# Editing a nanobody against a Chloroflexota peptidyl-prolyl isomerase

Loops rich in glycine, proline and threonine give a binder few large side chains to grip, leaving mostly exposed backbone and small nonpolar patches. That was the problem posed by this site on a peptidyl-prolyl cis-trans isomerase from Chloroflexota. Every structure and every effect on binding described here was computed rather than measured.

Target sequence: MAIDPSKTYIATIKTEKGDVKVELLPKEAPETVNNFVFLARDGFYNGVIFYRVVADKDGQIHLAQAGDPTGTGSGGPGYTLPVEQTTESFSAGVLAMAKPNEAGTPNNGSQFFITLKDEPTFDGKYTVFGKVVSGLDVLNGFAPRDPQLEKDPEPGTPIQSITVEEG

Starting nanobody: EVQLQASGGGLVRPGGSLRLSCAASGFTFETLREMWVRQAPGKGLEWVSAINGDSGSTSYADSVKGRFTISRDNAKNTLYLQMNSLKPEDTAVYYCAKSALIGKGLAKIYWGQGTQVTVSS

The two are predicted to dock like this:
Amino acid sequence: MAIDPSKTYIATIKTEKGDVKVELLPKEAPETVNNFVFLARDGFYNGVIFYRVVADKDGQIHLAQAGDPTGTGSGGPGYTLPVEQTTESFSAGVLAMAKPNEAGTPNNGSQFFITLKDEPTFDGKYTVFGKVVSGLDVLNGFAPRDPQLEKDPEPGTPIQSITVEEG
Amino acid sequence: EVQLQASGGGLVRPGGSLRLSCAASGFTFETLREMWVRQAPGKGLEWVSAINGDSGSTSYADSVKGRFTISRDNAKNTLYLQMNSLKPEDTAVYYCAKSALIGKGLAKIYWGQGTQVTVSS
């Protein structure tokens, strides 16, 4: 394990539209945070897009999802993670691991989403491993796209890099 | 007129080797990431390997690590996948894909046509 769960970790997701800063939760989800920090520092996320940006019928964005290098919803880092039980409620600004498309499988190892609205129906269903501390409004600037609903979705916003600072 | 042309597939016995090529043309955009993705019969897309556009760092799915090597020849604008110690589980259509920055902070993923790899006794 490359992280020390007793320390503070701030991830900065850099995009041309701005930065999103997330405080990671290494005490709550140590294996998940360790994996995310490893992939970020390895450059795995560089150039990976926010492939799924979901809006409700009123046009309000409620989540943004990234971490699939294929951009299809089916990709990952070539491994899975065990689900870590977390008790965090899904308020706006929660960072969580996405589940793979197949039911009953563990987390796919790299896909994550950030909520922009309260999603209490998600409580207990996903591993929460971070909370946005600034830049949630950057995600509101992303155009909605969902490759599960559109054959030729709009271009997506790429992650330039994810840096992780230890405090 | 952006095009990706994958080639080099074929029939090979277990333990054999193949080298896939993906020639790119018509790209005037900055490359963010190039990758190989495969689809086995009746299965979804499985990411196999990637190479970052600027850094050249490589990554591999666990199922192929140590057996497959991704590389690129910038002079020929061609991506390669060297596949050694092939197994029946590697049977799939192999696609190359390229993520390119198209402006205004946006990127698009371009896909080549697939090339069939069949590993069979």

Numbering ran sequentially along each chain. In the starting model, the nanobody's framework residues V37, L45, W47 and W111 covered target F44, P69, T70, T72 and P77, while CDR3 lay along target P155 to P158. A script made each trial's edits to the incumbent, the best nanobody so far.

Trial 1. L106M and A107R changed CDR3, where L106 rested on target P155 and G156, and A107 lay against target P158 with a backbone-to-backbone hydrogen bond to G156. The modelled interaction got much weaker. No reliable pose emerged, though arginine may have been too large for so close an approach.

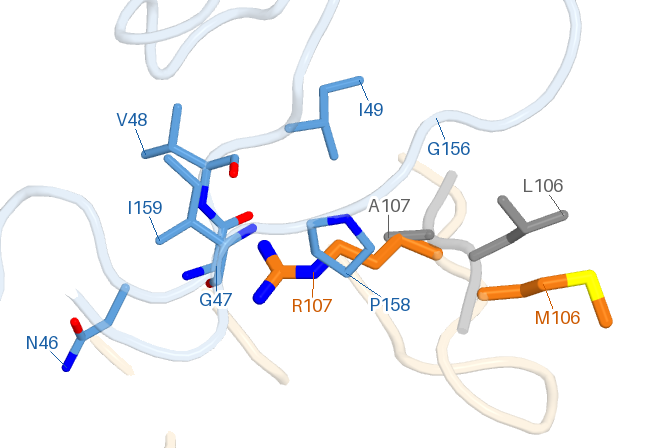
A107R and L106M are overlaid on the earlier pose near target G156 and P158, with old side chains gray, new ones orange and target residues blue. Dashes in these pictures mark polar contacts in a single prediction; a bond that most other predictions lack is treated as absent in the text.

Trial 2. I102N replaced a CDR3 side chain that touched target P155, and A107G removed the methyl group on target P158. The variant ranked far lower. Its placement was uncertain, but both edits plausibly cost nonpolar contact with proline rings.

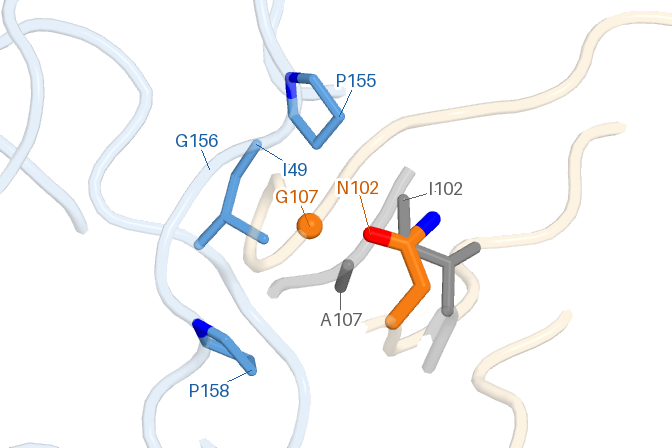
A107G and I102N are laid onto the earlier pose beside target P155 and P158.

Trial 3. L32I in CDR1 and A107L altered two residues that shared target P158. The pair was predicted to diminish binding. Without a dependable structure, crowding around that proline remained only a guess.

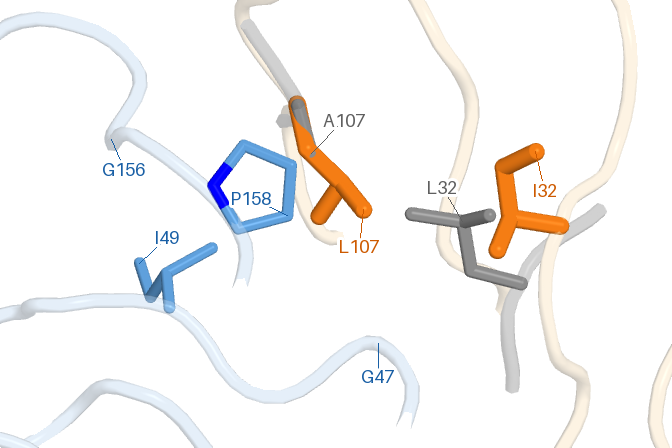
A107L and L32I appear with target G47, G156 and P158.

Trial 4. M35I changed a CDR1 contact with target P69, while A107M lengthened the side chain facing target P158. The design fell far below the incumbent in rank and could not be placed with confidence. Larger and smaller replacements had now both fared poorly at binder position 107, suggesting a snug fit for alanine, although none had been tested alone.

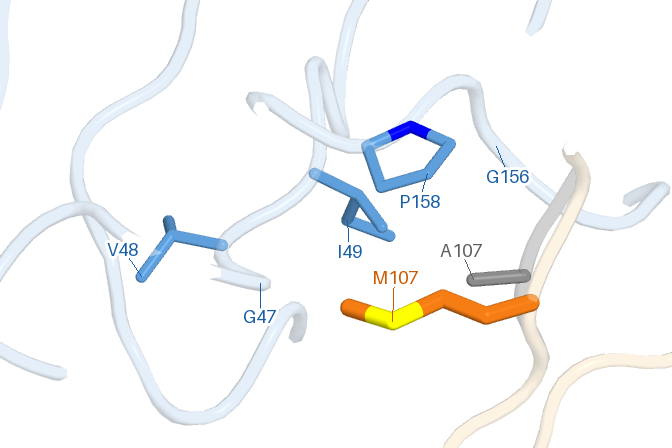
A107M is shown near target I49, G156 and P158.

Trial 5. L32P and I102F replaced aliphatic residues lying against target P158 and P155, respectively. The modelled interaction weakened. No trustworthy contacts were available to explain why, though proline can restrict a loop and phenylalanine needs more room than isoleucine.

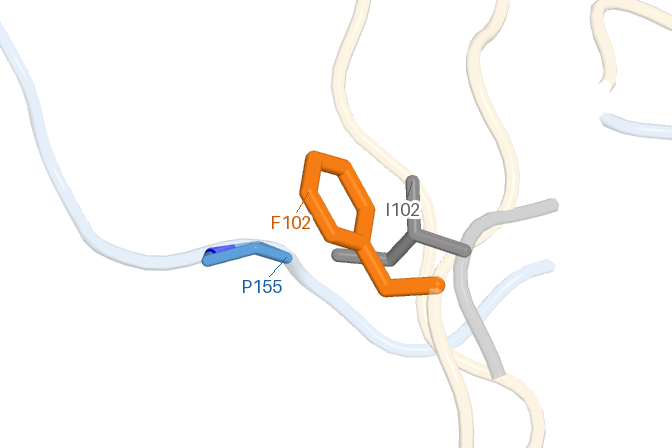
I102F is shown beside target P155.

Trial 6. S99D changed a CDR3 serine hydrogen-bonded to the backbone of target G47, and L106Y replaced the leucine on target P155 and G156. Predicted binding diminished sharply, and the pose was unresolved. Burying a charge beside backbone could have been costly, as could accommodating the ring.

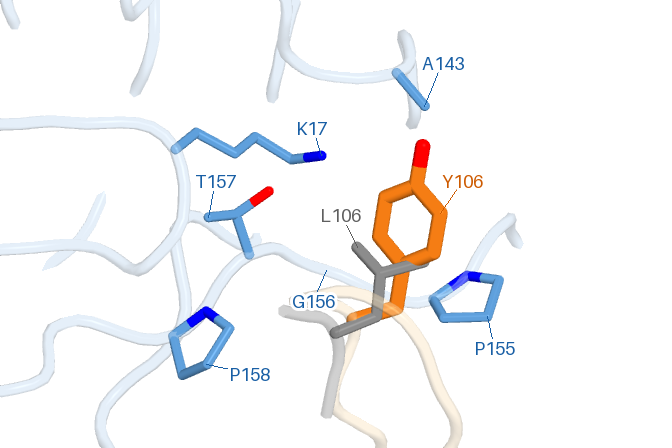
L106Y appears among target K17, P155, G156 and P158.

Trial 7. R33S shortened a CDR1 arginine hydrogen-bonded to the backbone of target F44, and A107P altered the residue paired with target G156. This variant ranked much lower, with no convincing pose. Proline lacks an amide hydrogen and constrains the chain, so it may have disrupted the backbone pairing.

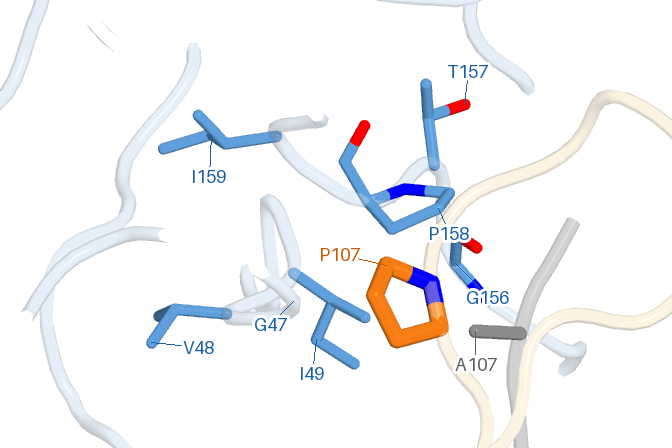
A107P is superimposed on the earlier pose near target G156, T157 and P158.

Trial 8. R33G removed the same arginine, and I109L reshaped a CDR3 residue that only grazed target I49 and P69 to G71. The computed interaction became far weaker. The geometry stayed uncertain, but a lost hydrogen bond and a looser CDR1 were possible causes.

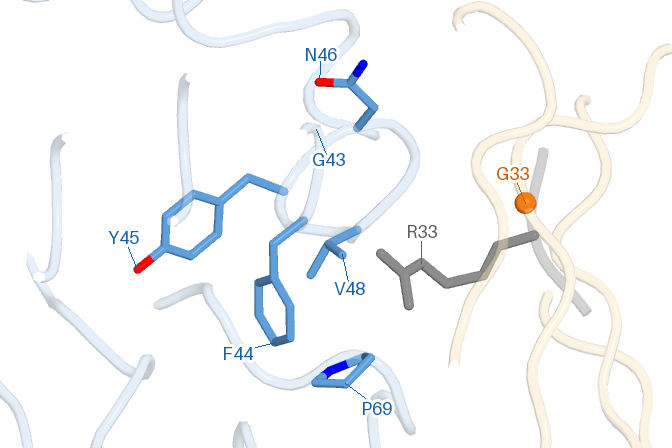
R33G is shown with target F44, N46 and P69.

Trial 9. L101T changed a CDR3 leucine that brushed target P158, and L106Y again replaced the one on target P155 and G156. The result ranked lower and gave no reliable pose. The drop was smaller than in trial 6, hinting that L101T was easier to tolerate than S99D.

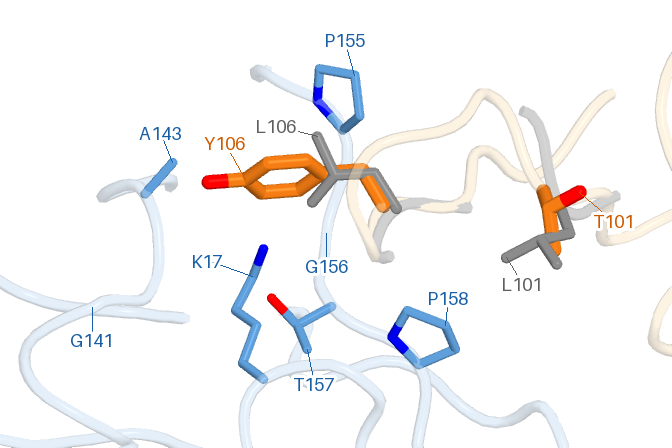
L106Y and L101T appear near target P155 to P158.

Trial 10. K104T replaced a CDR3 lysine in marginal contact with target E16 and K17, while L106N put an amide at the contact with target P155 and G156. Together they were predicted to diminish binding greatly. No pose was secure, but asparagine seemed a poor substitute for leucine against a proline ring. The starting design remained the incumbent.

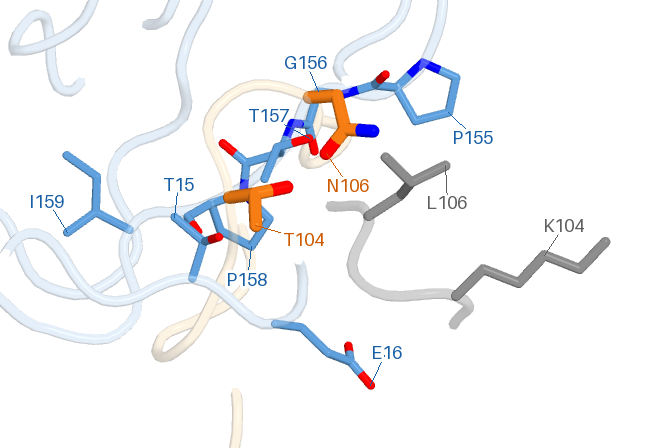
K104T and L106N are laid onto the earlier pose near target E16, P155 and G156.

Trial 11. R33V replaced the arginine bonded to target F44, and N52W enlarged a CDR2 residue that scarcely reached target G43 and N46. The modelled interaction got stronger, and both edits were carried forward. V33 sat against target G47, while W52 covered target F44 and N46 and hydrogen-bonded to the N46 backbone. The new packing and bond probably outweighed the loss of arginine's bond.

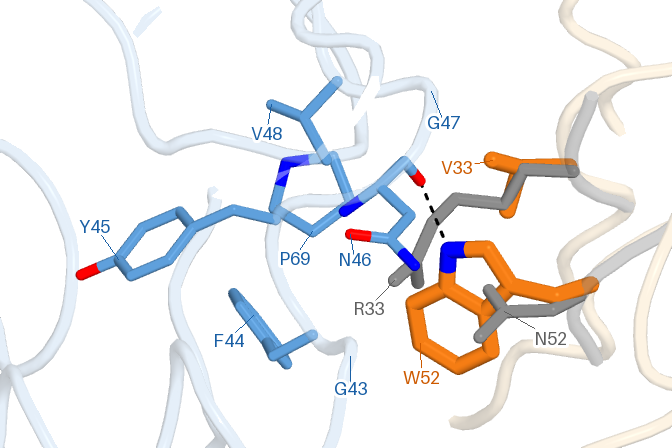
R33V and N52W are shown with target F44, N46 and G47.

Trial 12. L106F and I109Y put rings where the new incumbent had aliphatic contacts with target P155 and I49, respectively. The variant ranked far lower. It lacked a credible pose, so a shortage of room for aromatic groups was only an inference.

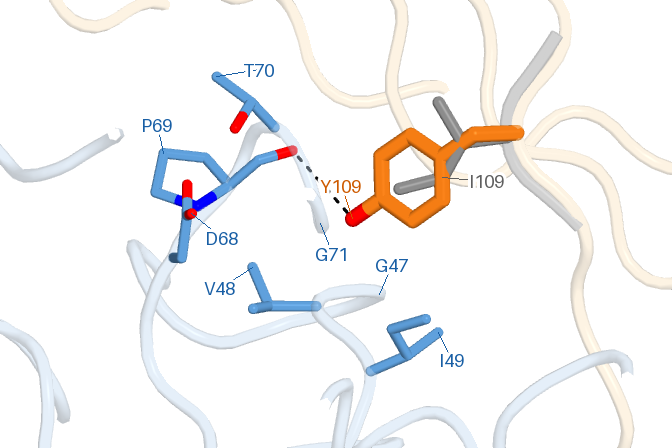
I109Y appears near target I49, P69 and T70.

Trial 13. V33N and I109T introduced polar groups at the contacts with target G47 and I49. The modelled interaction got weaker. N33 hydrogen-bonded to the backbone of target N46, and binder W52 gained packing and a backbone bond at target G43, but T109 merely skimmed target T70. The added bonds, which must compete with water, apparently did not repay the lost nonpolar contacts.

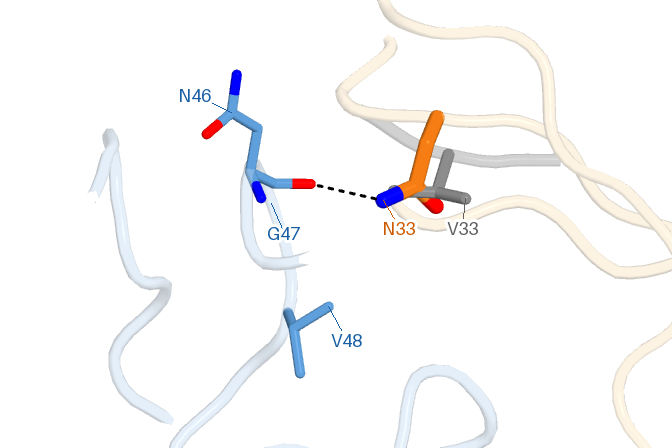
V33N is shown beside target N46, G47 and V48.

Trial 14. V33Y enlarged the residue on target G47, and S59L replaced a CDR2 serine at the fringe of target F44. The pair was predicted to boost binding greatly, making this design the incumbent. Y33 spanned target G47, V48 and P69 and hydrogen-bonded to the P69 backbone. L59 leaned on target F44, and the backbone of binder G105 regained a bond to target E16. Tyrosine's bridging of two target loops was a likely contributor, though the trial did not isolate it.

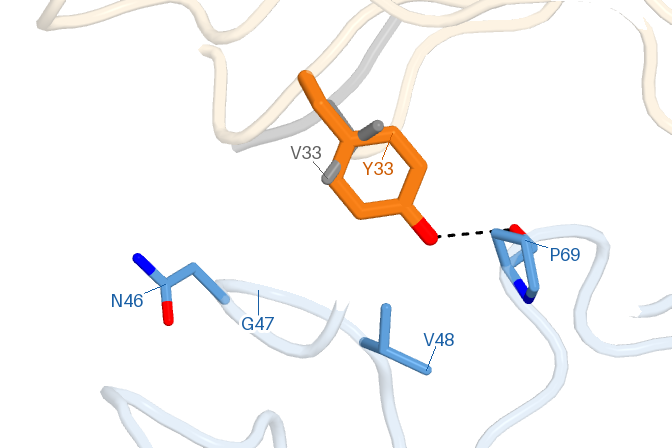
V33Y appears with target G47, V48 and P69.

Trial 15. W52N removed the indole from target F44 and N46, and S99V changed a serine by then only lightly touching target G47. The design ranked far lower. N52 bonded to the backbone of target G43 and N46, while V99 made only glancing contacts. Binder Y33 switched its hydrogen bond from target P69 to F44. Binder V37 and L45 lost their contacts with target T70 and T72, although binder W47 gained one with T70. Losing the indole may have shifted the whole interface.

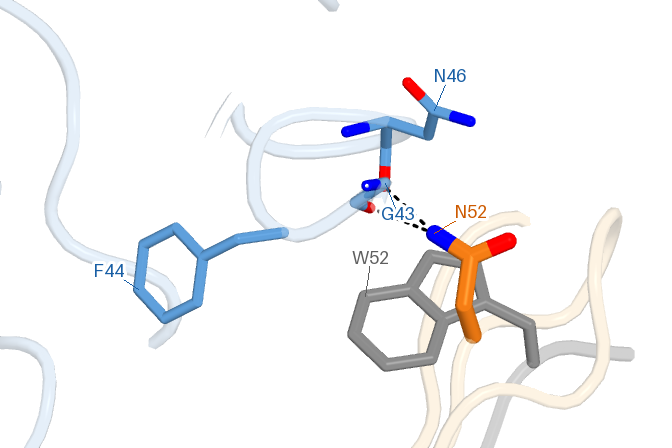
W52N is shown near target G43, F44 and N46.

Trial 16. L59S removed the leucine resting on target F44, and S99V again replaced the serine near target G47. The modelled interaction strengthened, and both edits were kept. S59 and V99 hardly met the target, while contact with target T70 was gained by binder W47 and lost by binder I109. These contacts did not readily explain the gain. The outcome suggested that L59 was dispensable and that W52N, rather than S99V, had driven the fall in trial 15.

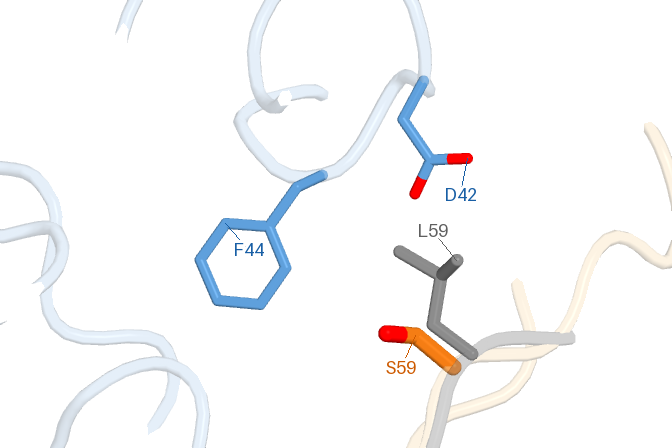
L59S appears beside target D42 and F44.

The design from trial 16 was the best overall. It carried R33Y, N52W and S99V relative to the start, ranked far higher, and had a confidently predicted interface.

Final nanobody: EVQLQASGGGLVRPGGSLRLSCAASGFTFETLYEMWVRQAPGKGLEWVSAIWGDSGSTSYADSVKGRFTISRDNAKNTLYLQMNSLKPEDTAVYYCAKVALIGKGLAKIYWGQGTQVTVSS

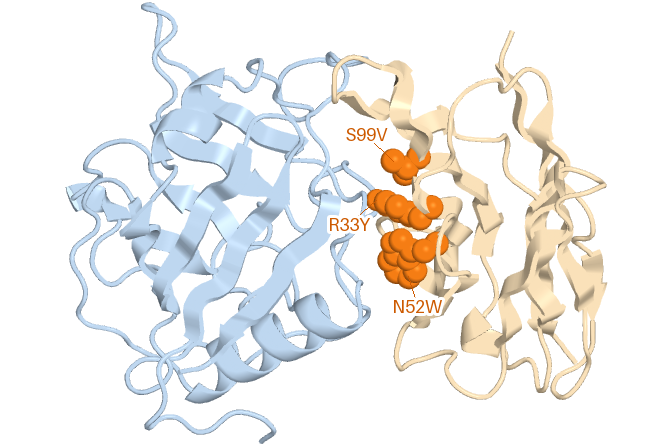
The whole final complex is shown with the target pale blue, the binder pale orange and the side chains that differ from the start as orange spheres.

The predictions favored aromatic side chains that both packed against the target's loops and hydrogen-bonded to their backbone: tyrosine at binder position 33, across target G47, V48 and P69, and tryptophan at 52, on target F44 and N46. Valine was accommodated at binder position 99, and serine sufficed at 59. Binder M35, V37, W47 and W111 supplied a nonpolar surface around target P69 and T70, though the three framework residues were never varied.

Elsewhere, the predictions favored keeping the binder's aliphatic residues: L32 on target P158, I102 and L106 on target P155, I109 on target I49, and the small A107 paired with the backbone of target G156. Because edits came in pairs, individual blame remained uncertain. The changes to avoid appeared to be resizing A107, swapping those aliphatic contacts for rings or polar groups, and giving up packing for extra hydrogen bonds.